Biochemist: The target is an MmcQ/YjbR family DNA-binding protein from Actinomycetota: MGPIEKAIRGSCSDGMRLSTPTGRGEFSIARVDSKGIVLLLGAKEAWTPLPWSCIEGVGAFLAPREWVPIGSKYETTADARTLDGYLKGYMKRATAGWVAAVLERAGVIEIDRSRPARVRLR

The starting design is an 81-residue minibinder: QPPPKSKREEQGRNFLRGWASLKEPKSPEDFRASMREIMRRAGMPGYYELLNSEDADEVDLNLDPAEAAAALAALKKKKKQ

A model of the two together, with the target as the first chain:
């Protein structure tokens, strides 16, 4: 079990509701288990699965960096310098803001809510 | 367990059942292939393609199978123009 998986499974549970980093919306965790996390995103609560290999890879992605922009949902191509760009290797749908909220809840990252919003490992 | 109240709830339960059987993916491509099959079996055919399209935020991803097929066809038609 990776360190990020351990932190999330210790902090989050099935059915938990979280706020987006901007505070302008809510989302929920449909499932947190040994396979990964399944989020319900947006007004339509889109089933959005992310495996632990994806989530643990956020740690490796952030480790050599200081502050990393979350990235914009309006990006048409992956920007490799952002959390959004990394996550688009697994899911082209924008997920970075919601993933950042989960990681912050679990104590894995710090979010700087400036414009643009940025994250770093704690 | 009570019966599902809707087709969406039934699809969600079936998705989570498939998710519980997911093997650790060896790559992002392996994960995507597994998700495509799990979603197809859950009654959500084409959902993964919509979720993983560059225009995903422009498409309603919570459609029944017939609506999802129509949305995917419309998206493919738009991209060919």
């Amino acid at each position: 079990m990776g360190p990020i998986e351990k932190a999330i499974r210790g902090s989050c549970s099935d059915g938990m509701r979280l706020s987006t980093p901007t505070g302008r919306g809510e989302f929920s965790i449909a499932r947190v288990d040994s396979k990964g996390i399944v989020l319900l995103l947006g007004a339509k609560e889109a089933w959005t699965p992310l495996p632990w290999s994806c989530i643990e890879g956020v740690g490796a992605f952030l480790a050599p960096r200081e502050w990393v922009p979350i990235g914009s949902k309006y990006e048409t191509t992956a920007d490799a310098r952002t959390l959004d760009g990394y996550l688009k290797g697994y899911m082209k749908r924008a997920t970075a803001g919601w993933v950042a909220a989960v990681l912050e809840r679990a104590g894995v990252i710090e979010i700087d809510r400036s414009r643009p919003a940025r994250v770093r490992l704690r | 367990q009570p019966p599902p109240k809707s087709k969406r709830e039934e699809q969600g339960r079936n998705f989570l059942r498939g998710w519980a059987s997911l093997k650790e993916p060896k790559s992002p491509e392996d994960f995507r292939a597994s998700m495509r099959e799990i979603m197809r079996r859950a009654g959500m055919p084409g959902y993964y393609e919509l979720l993983n399209s560059e225009d995903a935020d422009e498409v309603d991803l919570n459609l029944d199978p017939a609506e999802a097929a129509a949305a995917l066809a419309a998206l493919k038609k738009k991209k060919k123009q």

How does it sit?

Structural biologist: Its first three helices cover a target strand carrying Trp47 and Pro49, reaching Lys35 on one side and the loop around Arg93 on the other. All structures and outcomes here are computed, with each effect judged by comparing predicted interfaces, and nothing is measured.

Biochemist: The first replacement is Leu22Thr. This binder loop leucine rests against target Lys35 and hydrogen-bonds to it through the backbone.

Structural biologist: The modelled interface improves, making this the working design. Threonine keeps the backbone bond but loses the packing, so the contacts don't explain the gain.

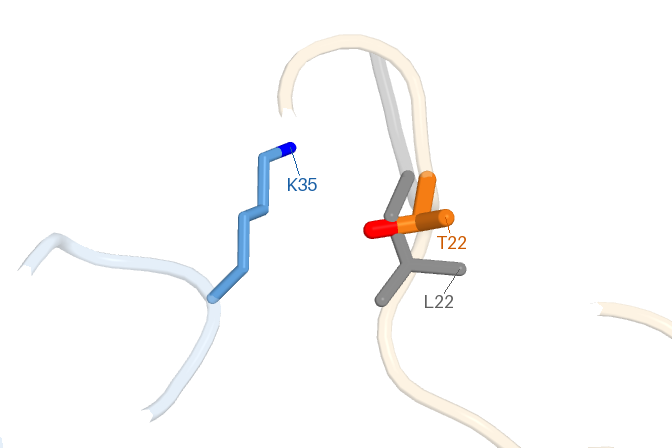
Leu22Thr beside Lys35, with the old side chain gray, the new one orange and target residues blue. Each close-up shows one of several predicted models, with close polar atoms joined by dashes; a bond that most other predictions lack is treated as absent in the text.

Biochemist: What about Leu75Ala, in helix 4, where leucine has no lasting target contact?

Structural biologist: The prediction is essentially unchanged, so leucine stays. Alanine makes no contact either, suggesting this position lies outside the interface.

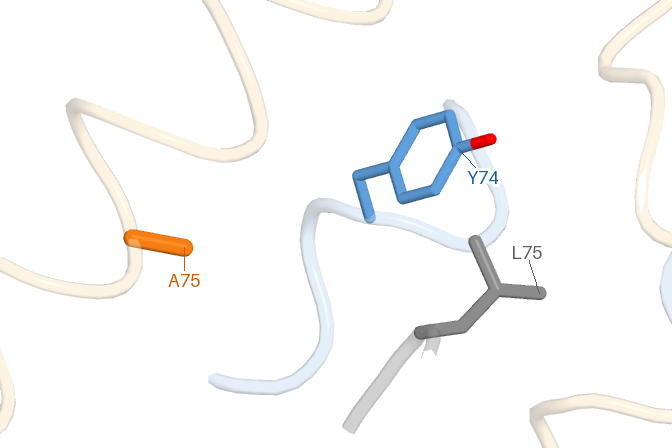
Leu75Ala near target Tyr74, with the old binder superimposed on the new pose.

Biochemist: Next is Asn52Phe + Asn62Asp. Asn52, in helix 3, lies against target Lys92, while loop residue Asn62 has no stable partner.

Structural biologist: The pair outperforms the working design in silico and is carried forward. Phe52 meets target Met91, a suitable hydrophobic partner. Asp62 contacts target Gly42 and Ala43, hydrogen-bonding to the latter's backbone. Either replacement could be responsible.

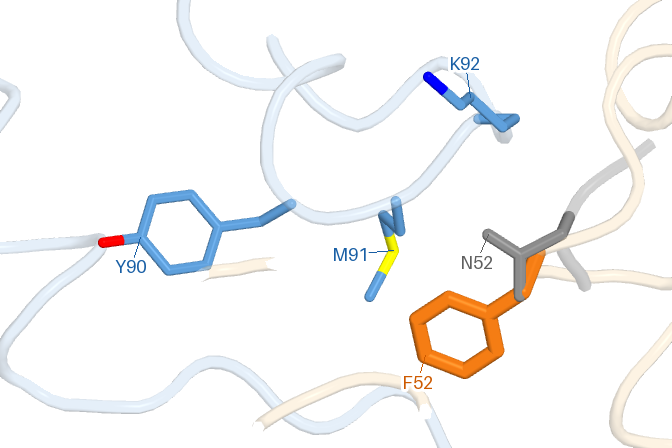
Asn52Phe with target Tyr90, Met91 and Lys92.

Biochemist: And Thr22Ile + Leu61Ala? Thr22 has its backbone bond to target Lys35, and Leu61, in a loop, nestles against target Leu41, Ala46 and Arg93.

Structural biologist: The modelled interaction gets weaker, and both are dropped. Ile22 adds packing against Lys35, but Ala61 retains only Arg93. Losing hydrophobic cover there is a plausible cause, though it isn't tested alone.

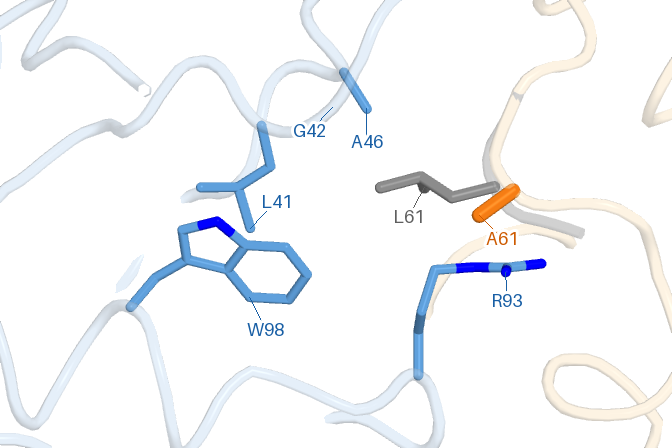
Leu61Ala with target Leu41, Ala46 and Arg93.

Biochemist: Now Trp19Thr + Thr22Tyr, changing that threonine again. Trp19, in helix 1, hydrogen-bonds to target Asp33 and covers Lys35, Gly36, Val38 and Pro49.

Structural biologist: The modelled interface deteriorates sharply, so neither is kept. Thr19 only grazes Lys35, Tyr22 has no consistent contact, and the binder shifts. Threonine probably cannot replace a broad ring that also donates a hydrogen bond, although Tyr22 may contribute.

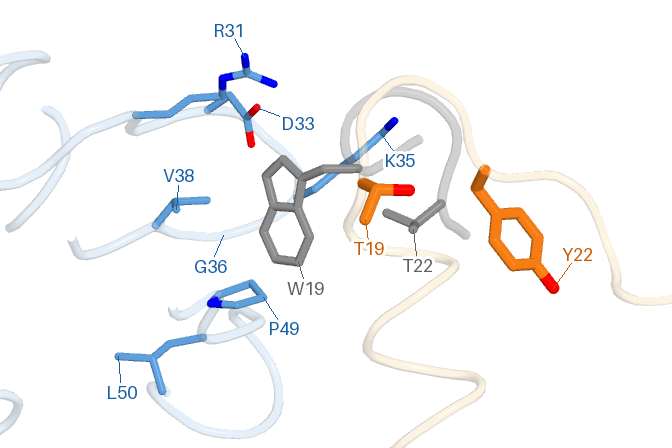
Trp19Thr + Thr22Tyr with target Asp33, Lys35, Val38 and Pro49.

Biochemist: How about Thr22Leu + Leu63Met? Thr22 still bonds to target Lys35, and loop residue Leu63 has no regular target contact.

Structural biologist: This is computed to be favorable and becomes the working design. Leu22 regains its packing, Met63 stays clear of the target, and binder Asp57 gains a backbone bond to target Lys73. Since the opposite change at 22 helped earlier, I can't simply credit leucine.

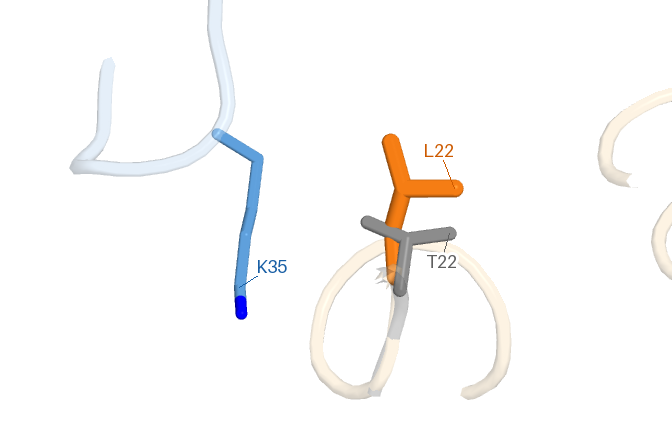
Thr22Leu beside target Lys35.

Biochemist: Then Ala20Gln, in helix 1, where alanine just brushes target Lys35?

Structural biologist: The modelled interaction holds about level, and alanine remains. Glutamine makes equally scant contact, so its extra length seems to offer little.

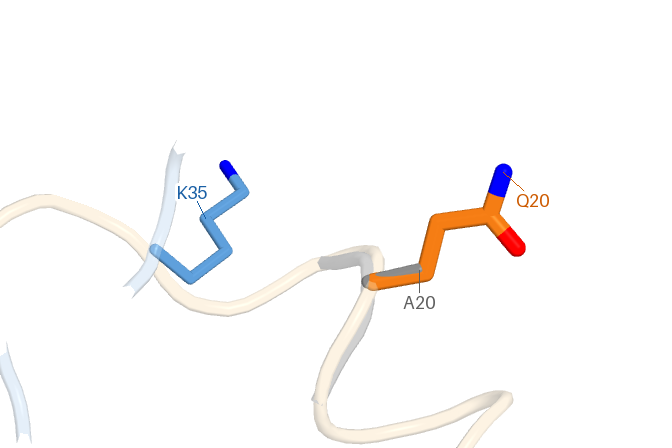
Ala20Gln beside target Lys35.

Biochemist: This round is Glu54Asp + Leu61Ala. Loop residue Glu54 forms a salt bridge with target Lys92, and Leu61 sits against target Leu41, Ala46 and Arg93.

Structural biologist: It underperforms badly in silico and is discarded. Asp54 hardly reaches Lys92, and Ala61 has only a backbone bond to Arg93. Aspartate keeps the charge but may be too short, compounding the lost leucine packing.

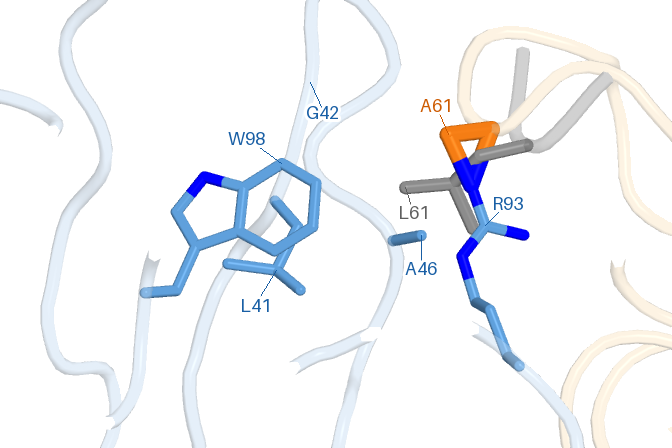
Leu61Ala with target Leu41, Ala46, Arg93 and Trp98.

Biochemist: What does Met44Gln do? That loop methionine leans on target Trp47.

Structural biologist: It is computed to be unfavorable, so methionine stays. Glutamine scarcely meets the ring. Although similar in size, its polar amide presumably suits this aromatic surface less well.

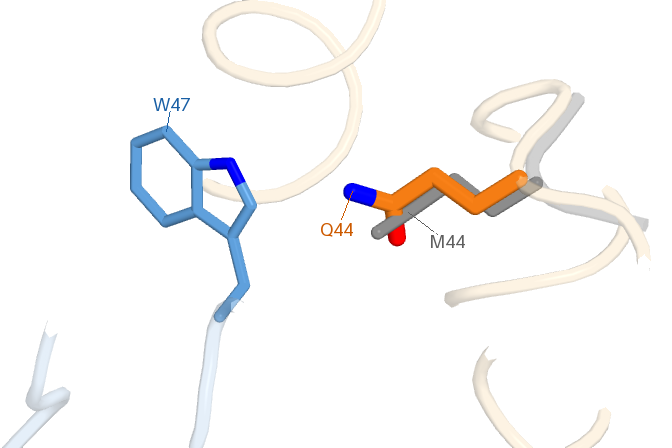
Met44Gln beside target Trp47.

Biochemist: Take Tyr47Glu + Leu51Met, both in helix 3. Tyr47 contacts target Ala46 and Trp47, bonding to the latter's backbone. Leu51 lies against target Met91 and Arg93, pairing backbones with Lys92 and Arg93.

Structural biologist: The modelled interface is about as good as before, and the working design stands. Glu47 makes only glancing contacts, while Met51 preserves leucine's interactions and adds target Thr48. A gain might be offsetting a loss.

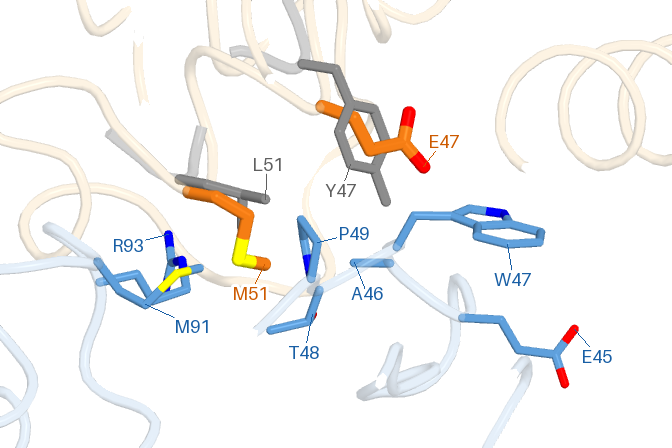
Tyr47Glu + Leu51Met with target Trp47, Thr48, Met91 and Arg93.

Biochemist: And Arg8Tyr + Leu16Trp, in helix 1? Arg8 bonds to the backbone of target Lys44 and Glu45 and rests on Glu45 and Trp47. Leu16 touches target Arg31 and Trp47.

Structural biologist: The predicted interaction weakens, so neither is adopted. Trp16 extends to target Ala30 and Val38, but Tyr8 loses contact. Arginine's long reach and hydrogen-bond donors may matter more than the added bulk.

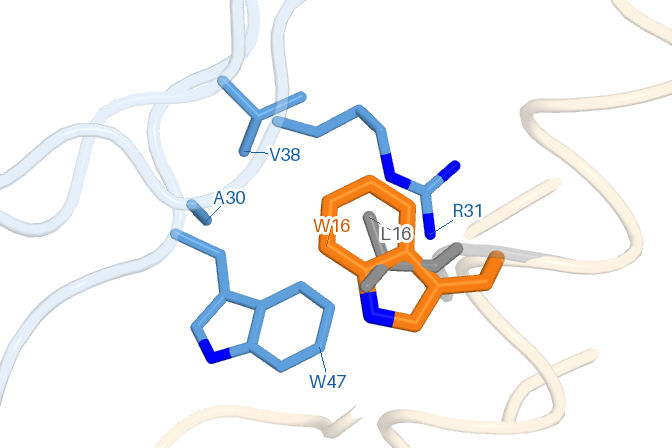
Leu16Trp with target Ala30, Arg31, Val38 and Trp47.

Biochemist: Next, Phe52Leu + Ala56Leu. Phe52 touches target Met91. Ala56, in a loop, tucks against target Lys92 and Arg93, bonding to Arg93 through its backbone.

Structural biologist: The pair is computed to be strongly unfavorable and is set aside. The binder moves, Leu52 loses Met91, and Leu56 merely skims target Lys73. Position 56 may lack room for leucine, though losing the aromatic ring could also matter.

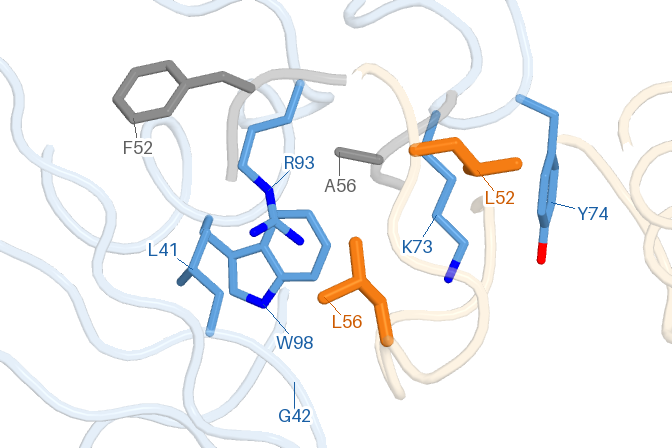
Phe52Leu + Ala56Leu near target Lys73 and Arg93, with the old binder superimposed on the new pose.

Biochemist: What about Leu16Glu + Leu61Trp? Leu16 rests on target Arg31 and Trp47, and Leu61 on target Leu41, Ala46 and Arg93.

Structural biologist: The modelled interface deteriorates, and both leucines stay. Trp61 adds target Trp98 and a bond to the Ala94 backbone, but binder Leu50 and Ala56 lose their bonds to Arg93. Glu16 only brushes target Ala30. Crowding and lost hydrophobic contact are both possible explanations.

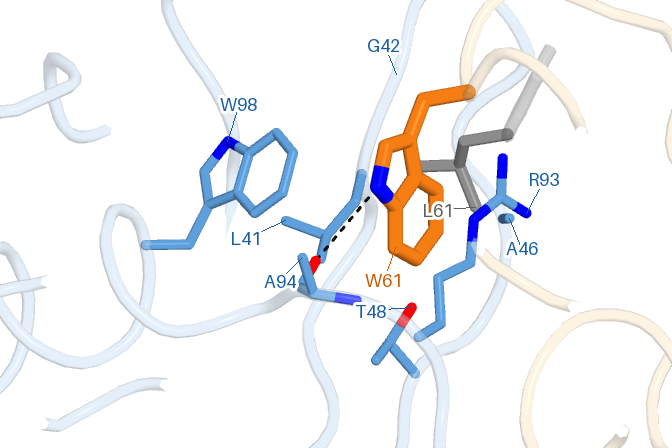
Leu61Trp with target Leu41, Arg93, Ala94 and Trp98.

Biochemist: Now Lys23Pro + Tyr47Asp. Loop residue Lys23 has no persistent target contact, while Tyr47 lies against target Ala46 and Trp47 and bonds to Trp47's backbone.

Structural biologist: The modelled interaction gets much weaker, so both are rejected. Asp47 retains the Trp47 contacts and Pro23 makes none, but the pose changes and binder Arg8 loses much of its hold. Glutamate at 47 was tolerated alongside Met51, so charge alone is an unconvincing explanation. Proline might distort the loop.

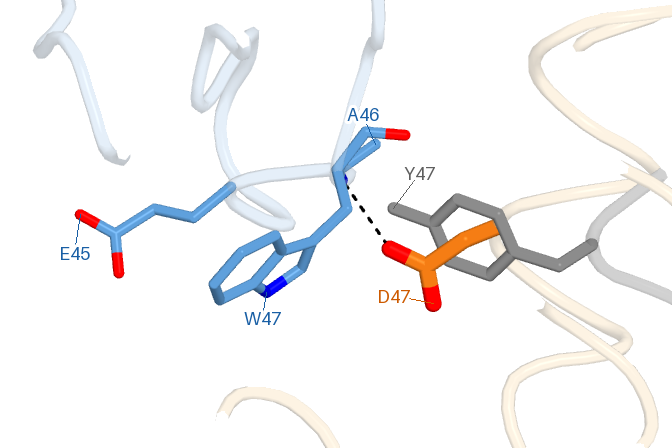
Tyr47Asp with target Glu45, Ala46 and Trp47.

Biochemist: How does Arg32Leu + Ala56Gln fare? Arg32, in helix 2, bonds to the backbone of target Gly89, and Ala56 fits against target Lys92 and Arg93.

Structural biologist: It underperforms by a wide margin in silico and isn't retained. Leu32 trades the hydrogen bond for packing against target Tyr90, Gln56 loses contact, and the binder shifts. This again suggests limited room at 56, without isolating it.

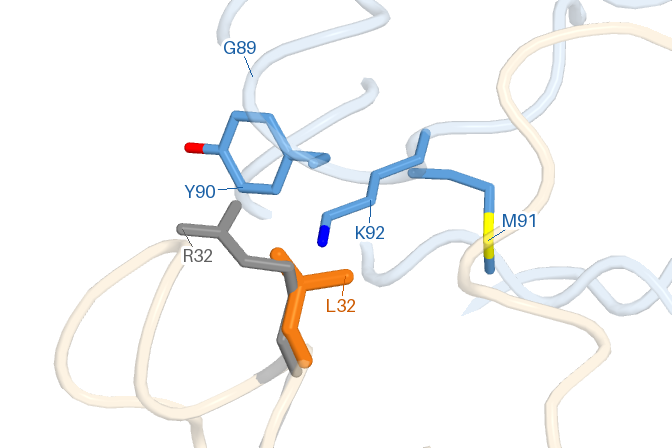
Arg32Leu with target Gly89 and Tyr90.

Biochemist: Then Glu54Ala + Asp57Ala? Glu54 pairs with target Lys92. Asp57, in the same loop, forms salt bridges with target Lys88 and Arg93 and hydrogen bonds with Lys73 and Ala94.

Structural biologist: The modelled interface deteriorates severely, and both acids stay. Ala54 barely meets Lys92, and Ala57 touches only target Thr76. Removing negative charge from the loop facing this basic patch is the likely cause.

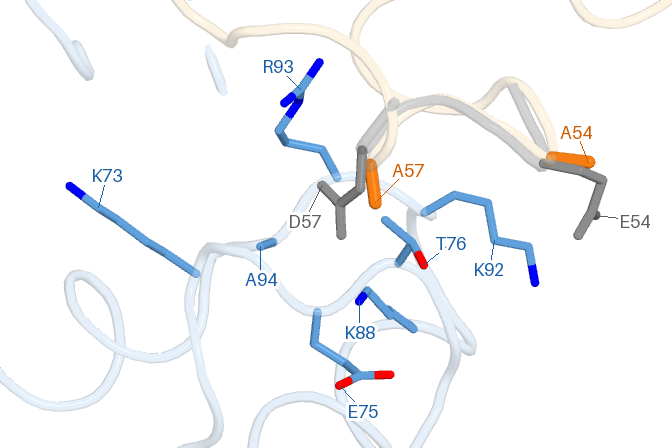
Glu54Ala + Asp57Ala with target Lys88, Lys92 and Arg93.

Biochemist: And Leu16Tyr + Trp19Glu? Leu16 contacts target Arg31 and Trp47, while Trp19 bonds to target Asp33 and spans Lys35, Gly36, Val38 and Pro49.

Structural biologist: The combination is computed to be unfavorable and is left out. Tyr16 keeps leucine's partners. Glu19 packs only against Lys35 and brings negative charge close to Asp33, making it the likelier culprit.

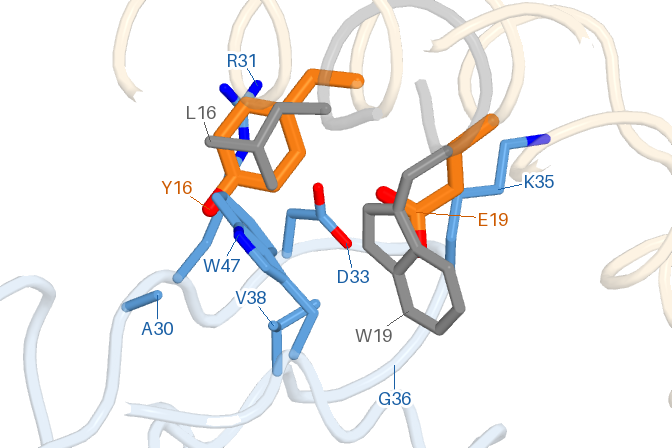
Leu16Tyr + Trp19Glu with target Arg31, Asp33, Lys35 and Trp47.

Biochemist: Which design comes out best overall?

Structural biologist: The one carrying Asn52Phe + Asn62Asp + Leu63Met, with Leu22 restored. It far outperforms the start in silico, and its interface is confidently predicted.

Its sequence is: QPPPKSKREEQGRNFLRGWASLKEPKSPEDFRASMREIMRRAGMPGYYELLFSEDADEVDLDMDPAEAAAALAALKKKKKQ

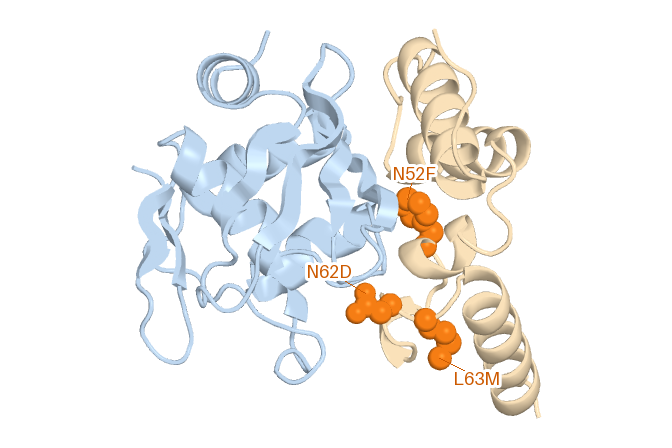
The final complex, with the target pale blue, the binder pale orange and side chains that differ from the start as orange spheres.

Biochemist: So what does this target want from a binder?

Structural biologist: The predictions favor hydrophobic cover over target Trp47 and Pro49, supplied by binder Phe15, Leu16, Trp19, Phe31, Met35, Met39 and Met44. They also favor acids at binder 54 and 57, facing target Lys88, Lys92 and Arg93, with glutamate's reach at 54. Binder Leu51 and Phe52 cover target Met91, Leu61 sits against target Leu41, and Arg8, Arg32 and Asp62 hydrogen-bond to target backbone.

They argue against polar glutamine at binder 44, losing the tryptophan at 19, enlarging Ala56, shrinking Leu61 or removing the loop's acids. Of those warnings, only the first rests on a single replacement, so the others are inferences from pairs.